Student: The target is a DUF2505 family protein from Actinomycetes: MPQFTVQLNVNGPASAVWALLTDDAFLEDLYRNRLQYVQWSVTARRTAPEGDLIREVALIPPMNAPAPVRKLLGSGFRETEESRFDPQQLTWTWRRIPSTMADKITEEGRVRVEEAADGSSRLIAETTIECKVFGVGGLMESTAEKHSRHDWETLGEALGQRLAEGTS

The starting antibody Fv, numbered sequentially along each chain, is: VH: EVQLVESGGDLVKPGGSLKLSCAASRFTKSDYDMSWVRQTPDKRLEWVATIRYKGSNKYYPDSVKGRFTISRDNAKNTLYLQMSSLRSEDTAMYYCARWKGLYMDYWGQGTSVTVSS VL: DVVMTQTPLSLPVSLGDQASISCRSSQSLDEGGMPNFLHWYLQKPGQSPKVLMYKPFTPASGVSDRFSGSGSGTDFTLKISRVEAEDLGVYFCSQFDYESLTFGAGTKLELK

Here is the predicted structure of the unmutated complex.
């Protein structure tokens, strides 16, 4: 199972962290300006009757990958991210559906926000990345994991910076 | 230098079982997808099995699916092919091979399997 | 289920001749949504197969510039501009579609 976990410590209460994780303007700035995504655009947003937030995002990541992986994915590669945010459990589940090879590529995860004893927050992000293509699939998986870890770490930094500014 | 050495080939009767081994040296075993490819007496090449570098995913053509199982022991740097319900058409020289992205860059010398009454 | 058909099955030559080996696939390798790769392997007498060309026009490391590949769609050709003794053996074409690998029957390049 090609699953990995990233844990982020953020100096702020869980409710404030959660508000930023569901703030489209904050996330768009993160992905477009800090992570250099070519596209990050919310294409659908609704609240389910039980209070869960349902969101779809059209995205084009920066393609910083070895040549075999770039050839596998193609020059027109893009993704749709489907997300569900449960405000009662403070959990966010997501999956990304690629424009090509959707039957061979899995990219999905779950994030939960926990408040620590000192009032700070811990985000636990579990991610699954699998490419069912032998020969090059392992290279694609390891490349995607490296980029995913970087994206999560950058989110943690951005959360910390925004929360520090917001408490002035 | 990279070396792949197959062993375990034998003469077996139809319906029998056999386990092939492929010992690897001078490379990190868990970093590479590995395959078995066989060459039949008429010199045709047939892909038989592939296992992912972490061992979680295994791939087979329909001709052997359900009868053959590829596995690996990364601690021993060794690849295996467990064959069962053997048929005369399984008679071949069996090679193990290492993938480097899009192609197999190192092949072993092969081990011979004969399925005959 | 991609069938690879090679012609000829036997190609007798004299040293110094040009040689041409054809490979035909039952489905196009250049079109459609899933990329496929054509490879060429050479098996010299008494040896294991070794990759010669992939994608189908990129020579593997150490392959002489006497070898060239051409073709598109379903029809592919491997050419040897000047056959040397070290080129003798069986040439296989193959296709790889990221889940499976199928081979042609081989072309034996041999002295007359």
């Amino acid at each position: 199972m090609p699953q990995f976990t990233v844990q982020l410590n953020v100096n702020g209460p869980a409710s404030a962290v959660w508000a930023l994780l569901t703030d489209d303007a904050f996330l768009e700035d993160l992905y477009r300006n800090r992570l250099q995504y070519v596209q990050w655009s919310v294409t659908a947003r609704r609240t389910a009757p039980e209070g869960d937030l349902i969101r779809e995002v059209a995205l084009i990541p920066p393609m910083n990958a070895p040549a075999p992986v770039r050839k596998l994915l193609g020059s027109g590669f893009r993704e749709t991210e489907e997300s569900r945010f449960d405000p009662q459990q403070l959990t966010w589940t997501w999956r990304r559906i690629p424009s090509t090879m959707a039957d061979k590529i899995t990219e999905e995860g779950r994030v939960r926000v926990e408040e620590a004893a000192d009032g700070s927050s811990r985000l636990i992000a579990e991610t699954t990345i699998e490419c069912k293509v032998f020969g090059v699939g392992g290279l694609m998986e390891s490349t995607a994991e490296k980029h995913s870890r970087h994206d999560w770490e950058t989110l943690g930094e951005a959360l910390g910076q925004r929360l520090a500014e917001g408490t002035s | 230098e990279v070396q792949l050495v197959e062993s375990g080939g034998d003469l077996v009767k139809p319906g029998g079982s056999l386990k092939l081994s492929c010992a690897a040296s001078r490379f990190t075993k868990s970093d590479y997808d590995m395959s078995w490819v066989r060459q039949t007496p008429d010199k045709r090449l047939e892909w038989v099995a592939t296992i992912r570098y972490k061992g979680s995913n295994k791939y087979y053509p329909d001709s052997v699916k359900g009868r053959f199982t590829i596995s690996r022991d990364n601690a021993k740097n060794t690849l295996y092919l467990q064959m069962s319900s053997l048929r005369s058409e399984d008679t071949a020289m069996y090679y193990c091979a290492r993938w480097k992205g899009l192609y197999m860059d190192y092949w072993g010398q092969g081990t011979s399997v004969t399925v005959s009454s | 289920d991609v069938v690879m058909t090679q012609t000829p099955l036997s190609l007798p030559v004299s040293l110094g001749d040009q040689a041409s080996i054809s490979c035909r696939s039952s489905q196009s390798l250049d079109e459609g949504g899933m990329p496929n790769f054509l490879h060429w392997y050479l098996q010299k007498p008494g040896q294991s197969p070794k990759v010669l060309m992939y994608k189908p026009f990129t020579p593997a490391s150490g392959v002489s510039d006497r070898f060239s590949g051409s073709g598109s769609g379903t029809d592919f050709t491997l050419k040897i501009s000047r056959v040397e003794a070290e080129d003798l053996g069986v040439y296989f074409c193959s296709q790889f579609d990221y889940e499976s690998l199928t081979f042609g029957a081989g072309t034996k390049l041999e002295l007359k």

Tutor: All structures here are computed, so every binding effect is a prediction, not a measurement.

Student: The first round is VL Tyr98→Trp, in CDR-L3. The tyrosine rests against target Leu72, Val133 and Val136, and its backbone hydrogen-bonds to that of Phe134. Keep or toss?

Tutor: Toss; predicted binding worsens. The variant has no reliable placement on the target, so its contacts are unknown. The larger ring may not fit this hydrophobic patch.

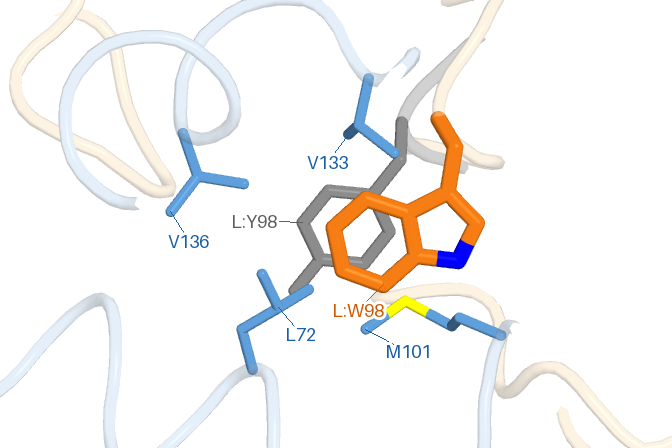
VL Tyr98→Trp near target Leu72, Met101, Val133 and Val136, with the old side chain gray, the new one orange and target residues blue. Only one of the repeated predictions is pictured each time, with dashes for its possible hydrogen bonds; a bond that most other predictions lack is treated as absent in the text.

Student: VL Glu31, in CDR-L1, has no lasting contact with the target. Is binding preserved with Glu31→Asp?

Tutor: Preserved and improved, the prediction says, so this becomes the working design. Asp31 makes no lasting contact either. VL Phe96 gains target Val133, while VL Tyr98 gains Met101 and loses Val136. The contacts don't clearly explain the benefit.

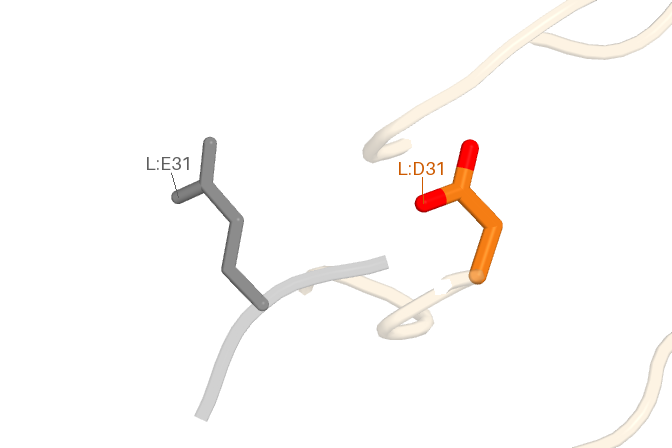
VL Glu31→Asp, with the old binder overlaid on the new pose and no target residue near enough to draw.

Student: VH Tyr59, in CDR-H2, lies against target Phe134 and hydrogen-bonds to the Lys132 backbone. Is Tyr59→Asn likely to strengthen binding?

Tutor: No, it probably weakens it greatly, and no dependable bound arrangement emerges. Asparagine can form hydrogen bonds, but presumably lacks the reach and the broad ring needed here.

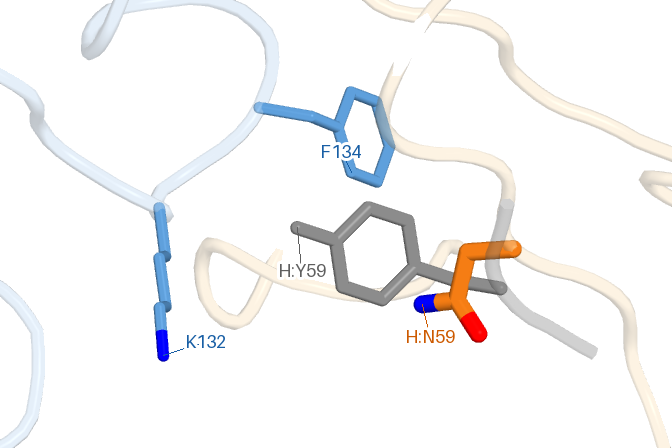
VH Tyr59→Asn beside target Lys132 and Phe134.

Student: This round combines VH Trp99→Phe and VH Gly101→Asp, in CDR-H3, with VL Tyr98→Phe. Trp99 touches target Phe134 and Gly135, Gly101 has a backbone-to-backbone hydrogen bond with Val136, and Tyr98 now touches Met101, Lys104 and Val133. Does binding get worse or better?

Tutor: Much better, by prediction, and all three enter the working design. Phe99 and Asp101 retain their predecessors' contacts. VL Phe98 leaves Lys104 and covers Lys71, Leu72, Met101, Val133 and Val136, a largely nonpolar surface that may suit a ring without a hydroxyl.

The binder also shifts position. VH Arg52 gains a hydrogen bond to the Val133 backbone, VL Leu29 and Phe37 engage Lys71, and VH Tyr53 loses a hydrogen bond to Glu141. No single replacement can take the credit.

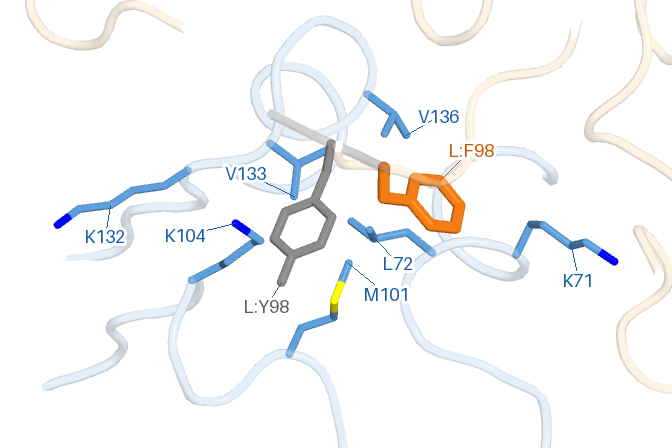
VL Tyr98→Phe among target Lys71, Leu72, Met101, Lys104, Val133 and Val136.

Student: VH Leu102, in CDR-H3, sits against target Pro68 and Val136. Keep or toss Leu102→Phe?

Tutor: Toss; predicted binding falls sharply, and the complex can't be modelled with confidence. Both side chains are hydrophobic, so the rigid ring's size or shape is the likely problem.

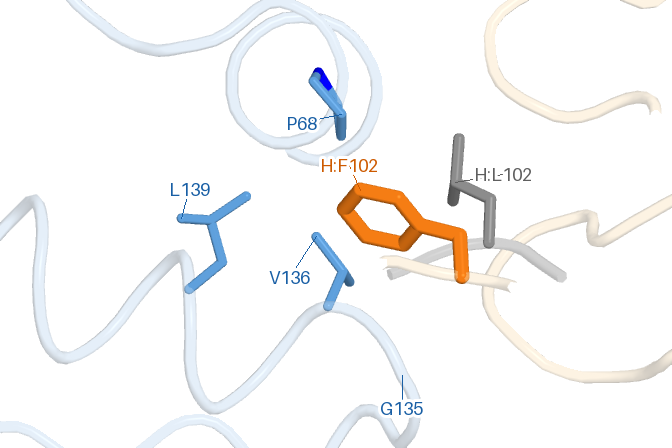
VH Leu102→Phe near target Pro68, Gly135, Val136 and Leu139.

Student: VH Thr50, in CDR-H2, touches target Phe134. Is binding preserved with Thr50→Trp?

Tutor: No, it's predicted to be greatly reduced. Trp50 touches Phe134 and Gly135, but the binder moves. VH Asp33 loses its hydrogen bond to the Gly135 backbone, and VH Arg52 trades Val133 and Phe134 for Glu130 and Lys132. The bulk seems to push its neighbours off the target loop.

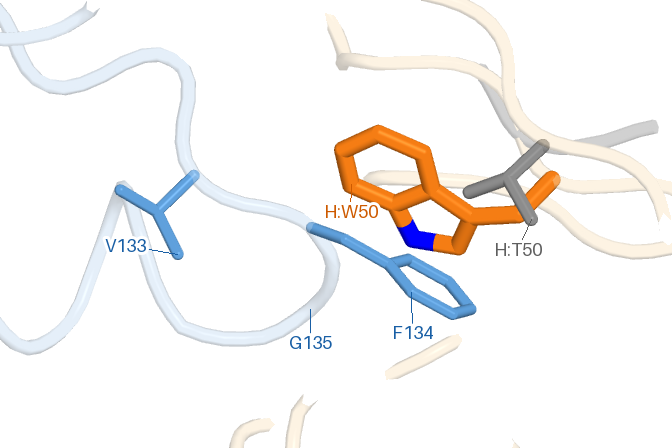
VH Thr50→Trp beside target Val133, Phe134 and Gly135.

Student: VH Phe99 lies against target Phe134 and Gly135. Is Phe99→Tyr likely to strengthen binding?

Tutor: No, it probably weakens it severely. Tyr99 keeps both contacts and VH Tyr53 regains Glu141, but VH Arg52 loses its bond to the Val133 backbone. The added hydroxyl may be poorly accommodated, though these small changes hardly explain so large a drop.

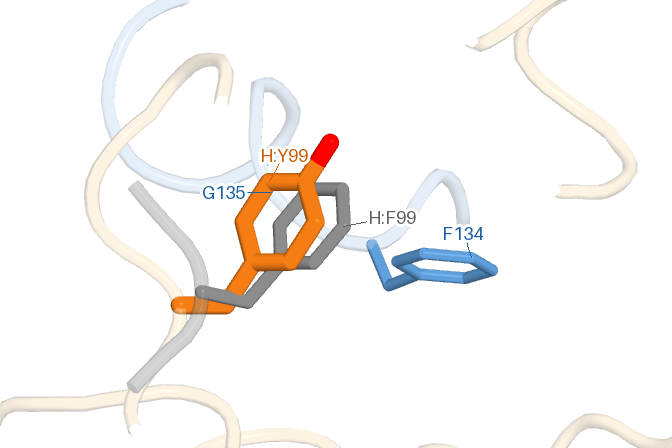
VH Phe99→Tyr beside target Phe134 and Gly135.

Student: VL Leu29, in CDR-L1, hydrogen-bonds to target Lys71 through its own backbone. Is binding worse or better with Leu29→Ala?

Tutor: Much worse, most likely, with no trustworthy placement on the target. Alanine offers the same backbone, so the leucine side chain may be holding the binder's loop in shape.

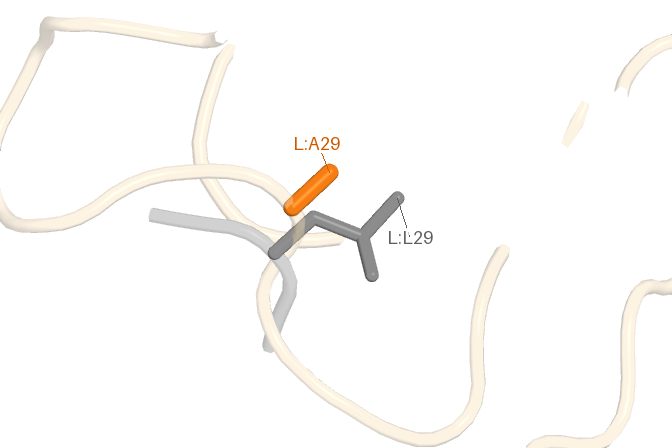
VL Leu29→Ala, overlaid on the earlier design's pose, with no target residue near enough to draw.

Student: VL Asp31 now leans on target Lys71. Keep or toss Asp31→Thr?

Tutor: Toss; expected binding is far weaker. Thr31 makes no persistent contact, and VL Leu29 loses its bond to Lys71 too. Since aspartate also outperformed glutamate, a short, negatively charged side chain seems to suit this spot near the lysine.

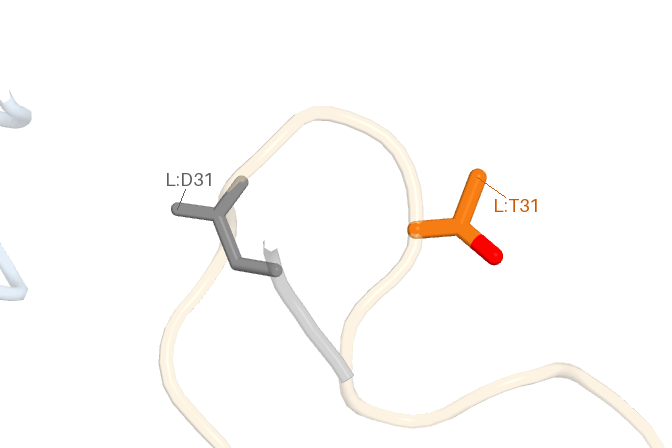
VL Asp31→Thr, with the old binder overlaid on the new pose and no target residue near enough to draw.

Student: VL Phe96, in CDR-L3, contacts target Val133 and Phe134. Is binding preserved with Phe96→Tyr?

Tutor: Preserved and improved in the prediction, so Tyr96 joins the working design. It rests against Phe134 and Val136 and hydrogen-bonds to the backbone of both. The added hydroxyl probably helps because it finds polar partners while the ring still packs. VH Tyr53 also recovers its bond to Glu141, and VH Asn57 meets Lys132.

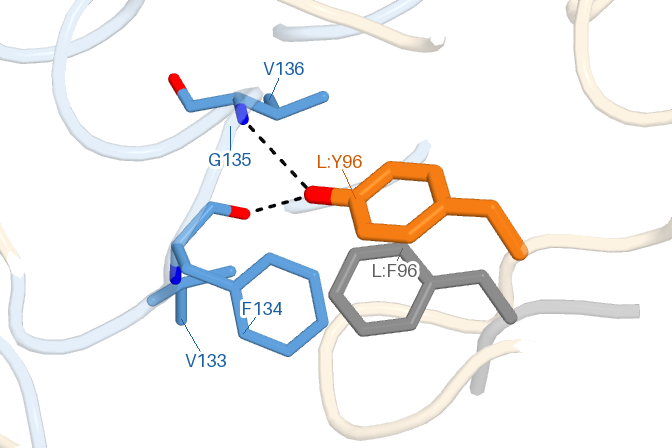
VL Phe96→Tyr beside target Val133, Phe134, Gly135 and Val136.

Student: VL Glu99, in CDR-L3, now only grazes target Lys104 and Phe134. Is Glu99→Asp likely to strengthen binding?

Tutor: No, it's probably neutral, and the working design keeps Glu99. Asp99 just brushes Phe134. The starting design's salt bridge to Lys104 is already gone, so shortening the side chain apparently costs little.

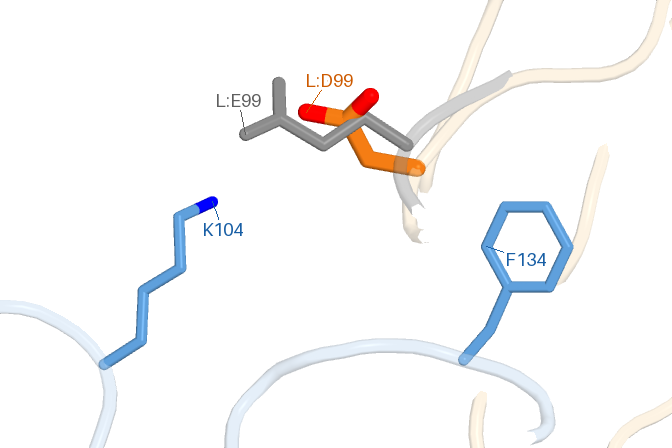
VL Glu99→Asp near target Lys104 and Phe134.

Student: VH Asp33, in CDR-H1, touches target Phe134 and hydrogen-bonds to the Gly135 backbone. Does Asp33→Tyr make binding worse or better?

Tutor: Far worse, most likely. Tyr33 still bonds to Gly135 and lies against it, but no longer touches Phe134. VH Arg52 also loses its hold on Val133 and Phe134. The ring may crowd the arginine, or the aspartate's charge may have helped position it.

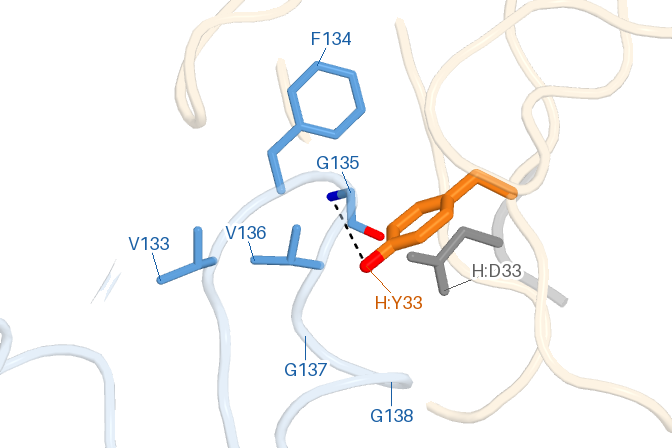
VH Asp33→Tyr beside the target stretch from Val133 to Gly138.

Student: Next come VH Arg52→Tyr, VL Leu29→Trp and VL Glu99→Tyr together. Arg52, in CDR-H2, bonds to the backbones of target Cys131 and Val133, touches Val133 and Phe134, and forms a salt bridge with Glu141. Leu29 now only skims Lys71, as Glu99 does Lys104 and Phe134. Keep or toss?

Tutor: Toss; predicted binding worsens greatly. Tyr52 hydrogen-bonds to Glu130, Glu141 and the Cys131 backbone, but gives up the salt bridge, Val133 and Phe134. Trp29 meets Lys71, and Tyr99 meets Met101 and Lys104. Meanwhile VH Trp47 loses Phe134, and VH Asp101 loses Val136 and Leu139. New peripheral contacts seem a poor trade for central ones, though no one replacement can be blamed.

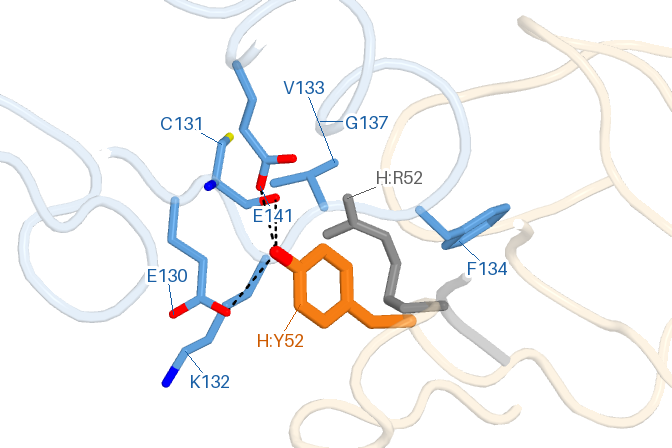
VH Arg52→Tyr near target Glu130, Cys131, Lys132, Val133, Phe134 and Glu141.

Student: This round has VH Asp33→Thr, VH Asn57→Ser and VL Phe98→Ile. Asp33 holds target Phe134 and Gly135, Asn57 in CDR-H2 touches Lys132, and Phe98 covers Lys71, Leu72, Val133 and Val136. Is binding preserved?

Tutor: No, it's predicted to drop steeply, and the binder finds no convincing placement. Losing the aspartate's hydrogen bond or the ring's broad surface could matter, but the three effects can't be separated.

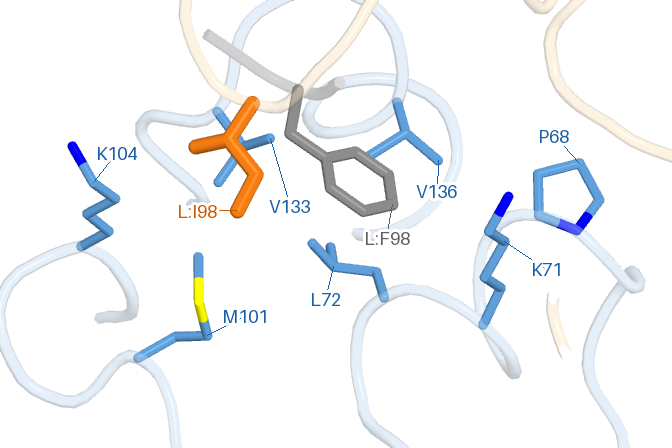
VL Phe98→Ile near target Pro68, Lys71, Leu72, Val133 and Val136.

Student: Which design comes out best overall?

Tutor: The one carrying VH Trp99→Phe and Gly101→Asp with VL Glu31→Asp, Phe96→Tyr and Tyr98→Phe. Its interface is confidently modelled, and it is predicted to bind far better than the start.

Its sequence is: VH: EVQLVESGGDLVKPGGSLKLSCAASRFTKSDYDMSWVRQTPDKRLEWVATIRYKGSNKYYPDSVKGRFTISRDNAKNTLYLQMSSLRSEDTAMYYCARFKDLYMDYWGQGTSVTVSS VL: DVVMTQTPLSLPVSLGDQASISCRSSQSLDDGGMPNFLHWYLQKPGQSPKVLMYKPFTPASGVSDRFSGSGSGTDFTLKISRVEAEDLGVYFCSQYDFESLTFGAGTKLELK

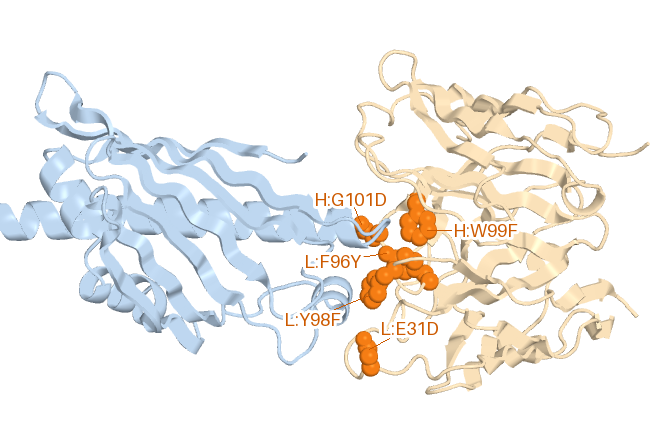
The whole final complex, with the target pale blue, the binder pale orange and side chains that differ from the start as orange spheres.

Student: What does this target want from a binder?

Tutor: The predictions favor enclosing target Phe134 with the rings of VH Trp47, Tyr59 and Phe99 and VL Tyr96, plus a small side chain such as threonine at VH 50. They also favor hydrogen bonds to the target backbone from Cys131 to Val136. These come from VH Asp33, Arg52 and Tyr59, the backbone of VH Asp101, and VL Tyr96, with Arg52 also pairing with Glu141.

Beside the target helix bearing Pro68, Lys71 and Leu72, they favor leucine at VH 102, phenylalanine at VL 98 and a short acid at VL 31, which forms a salt bridge with Lys71 in the final model. VL 99 accepts either acid.

They argue against extra bulk at VH 33, 50 and 102 or VL 98, and against shrinking VH Tyr59 or VL Leu29. A hydroxyl is favored where it finds backbone partners, as at VL 96, but not at VH 99.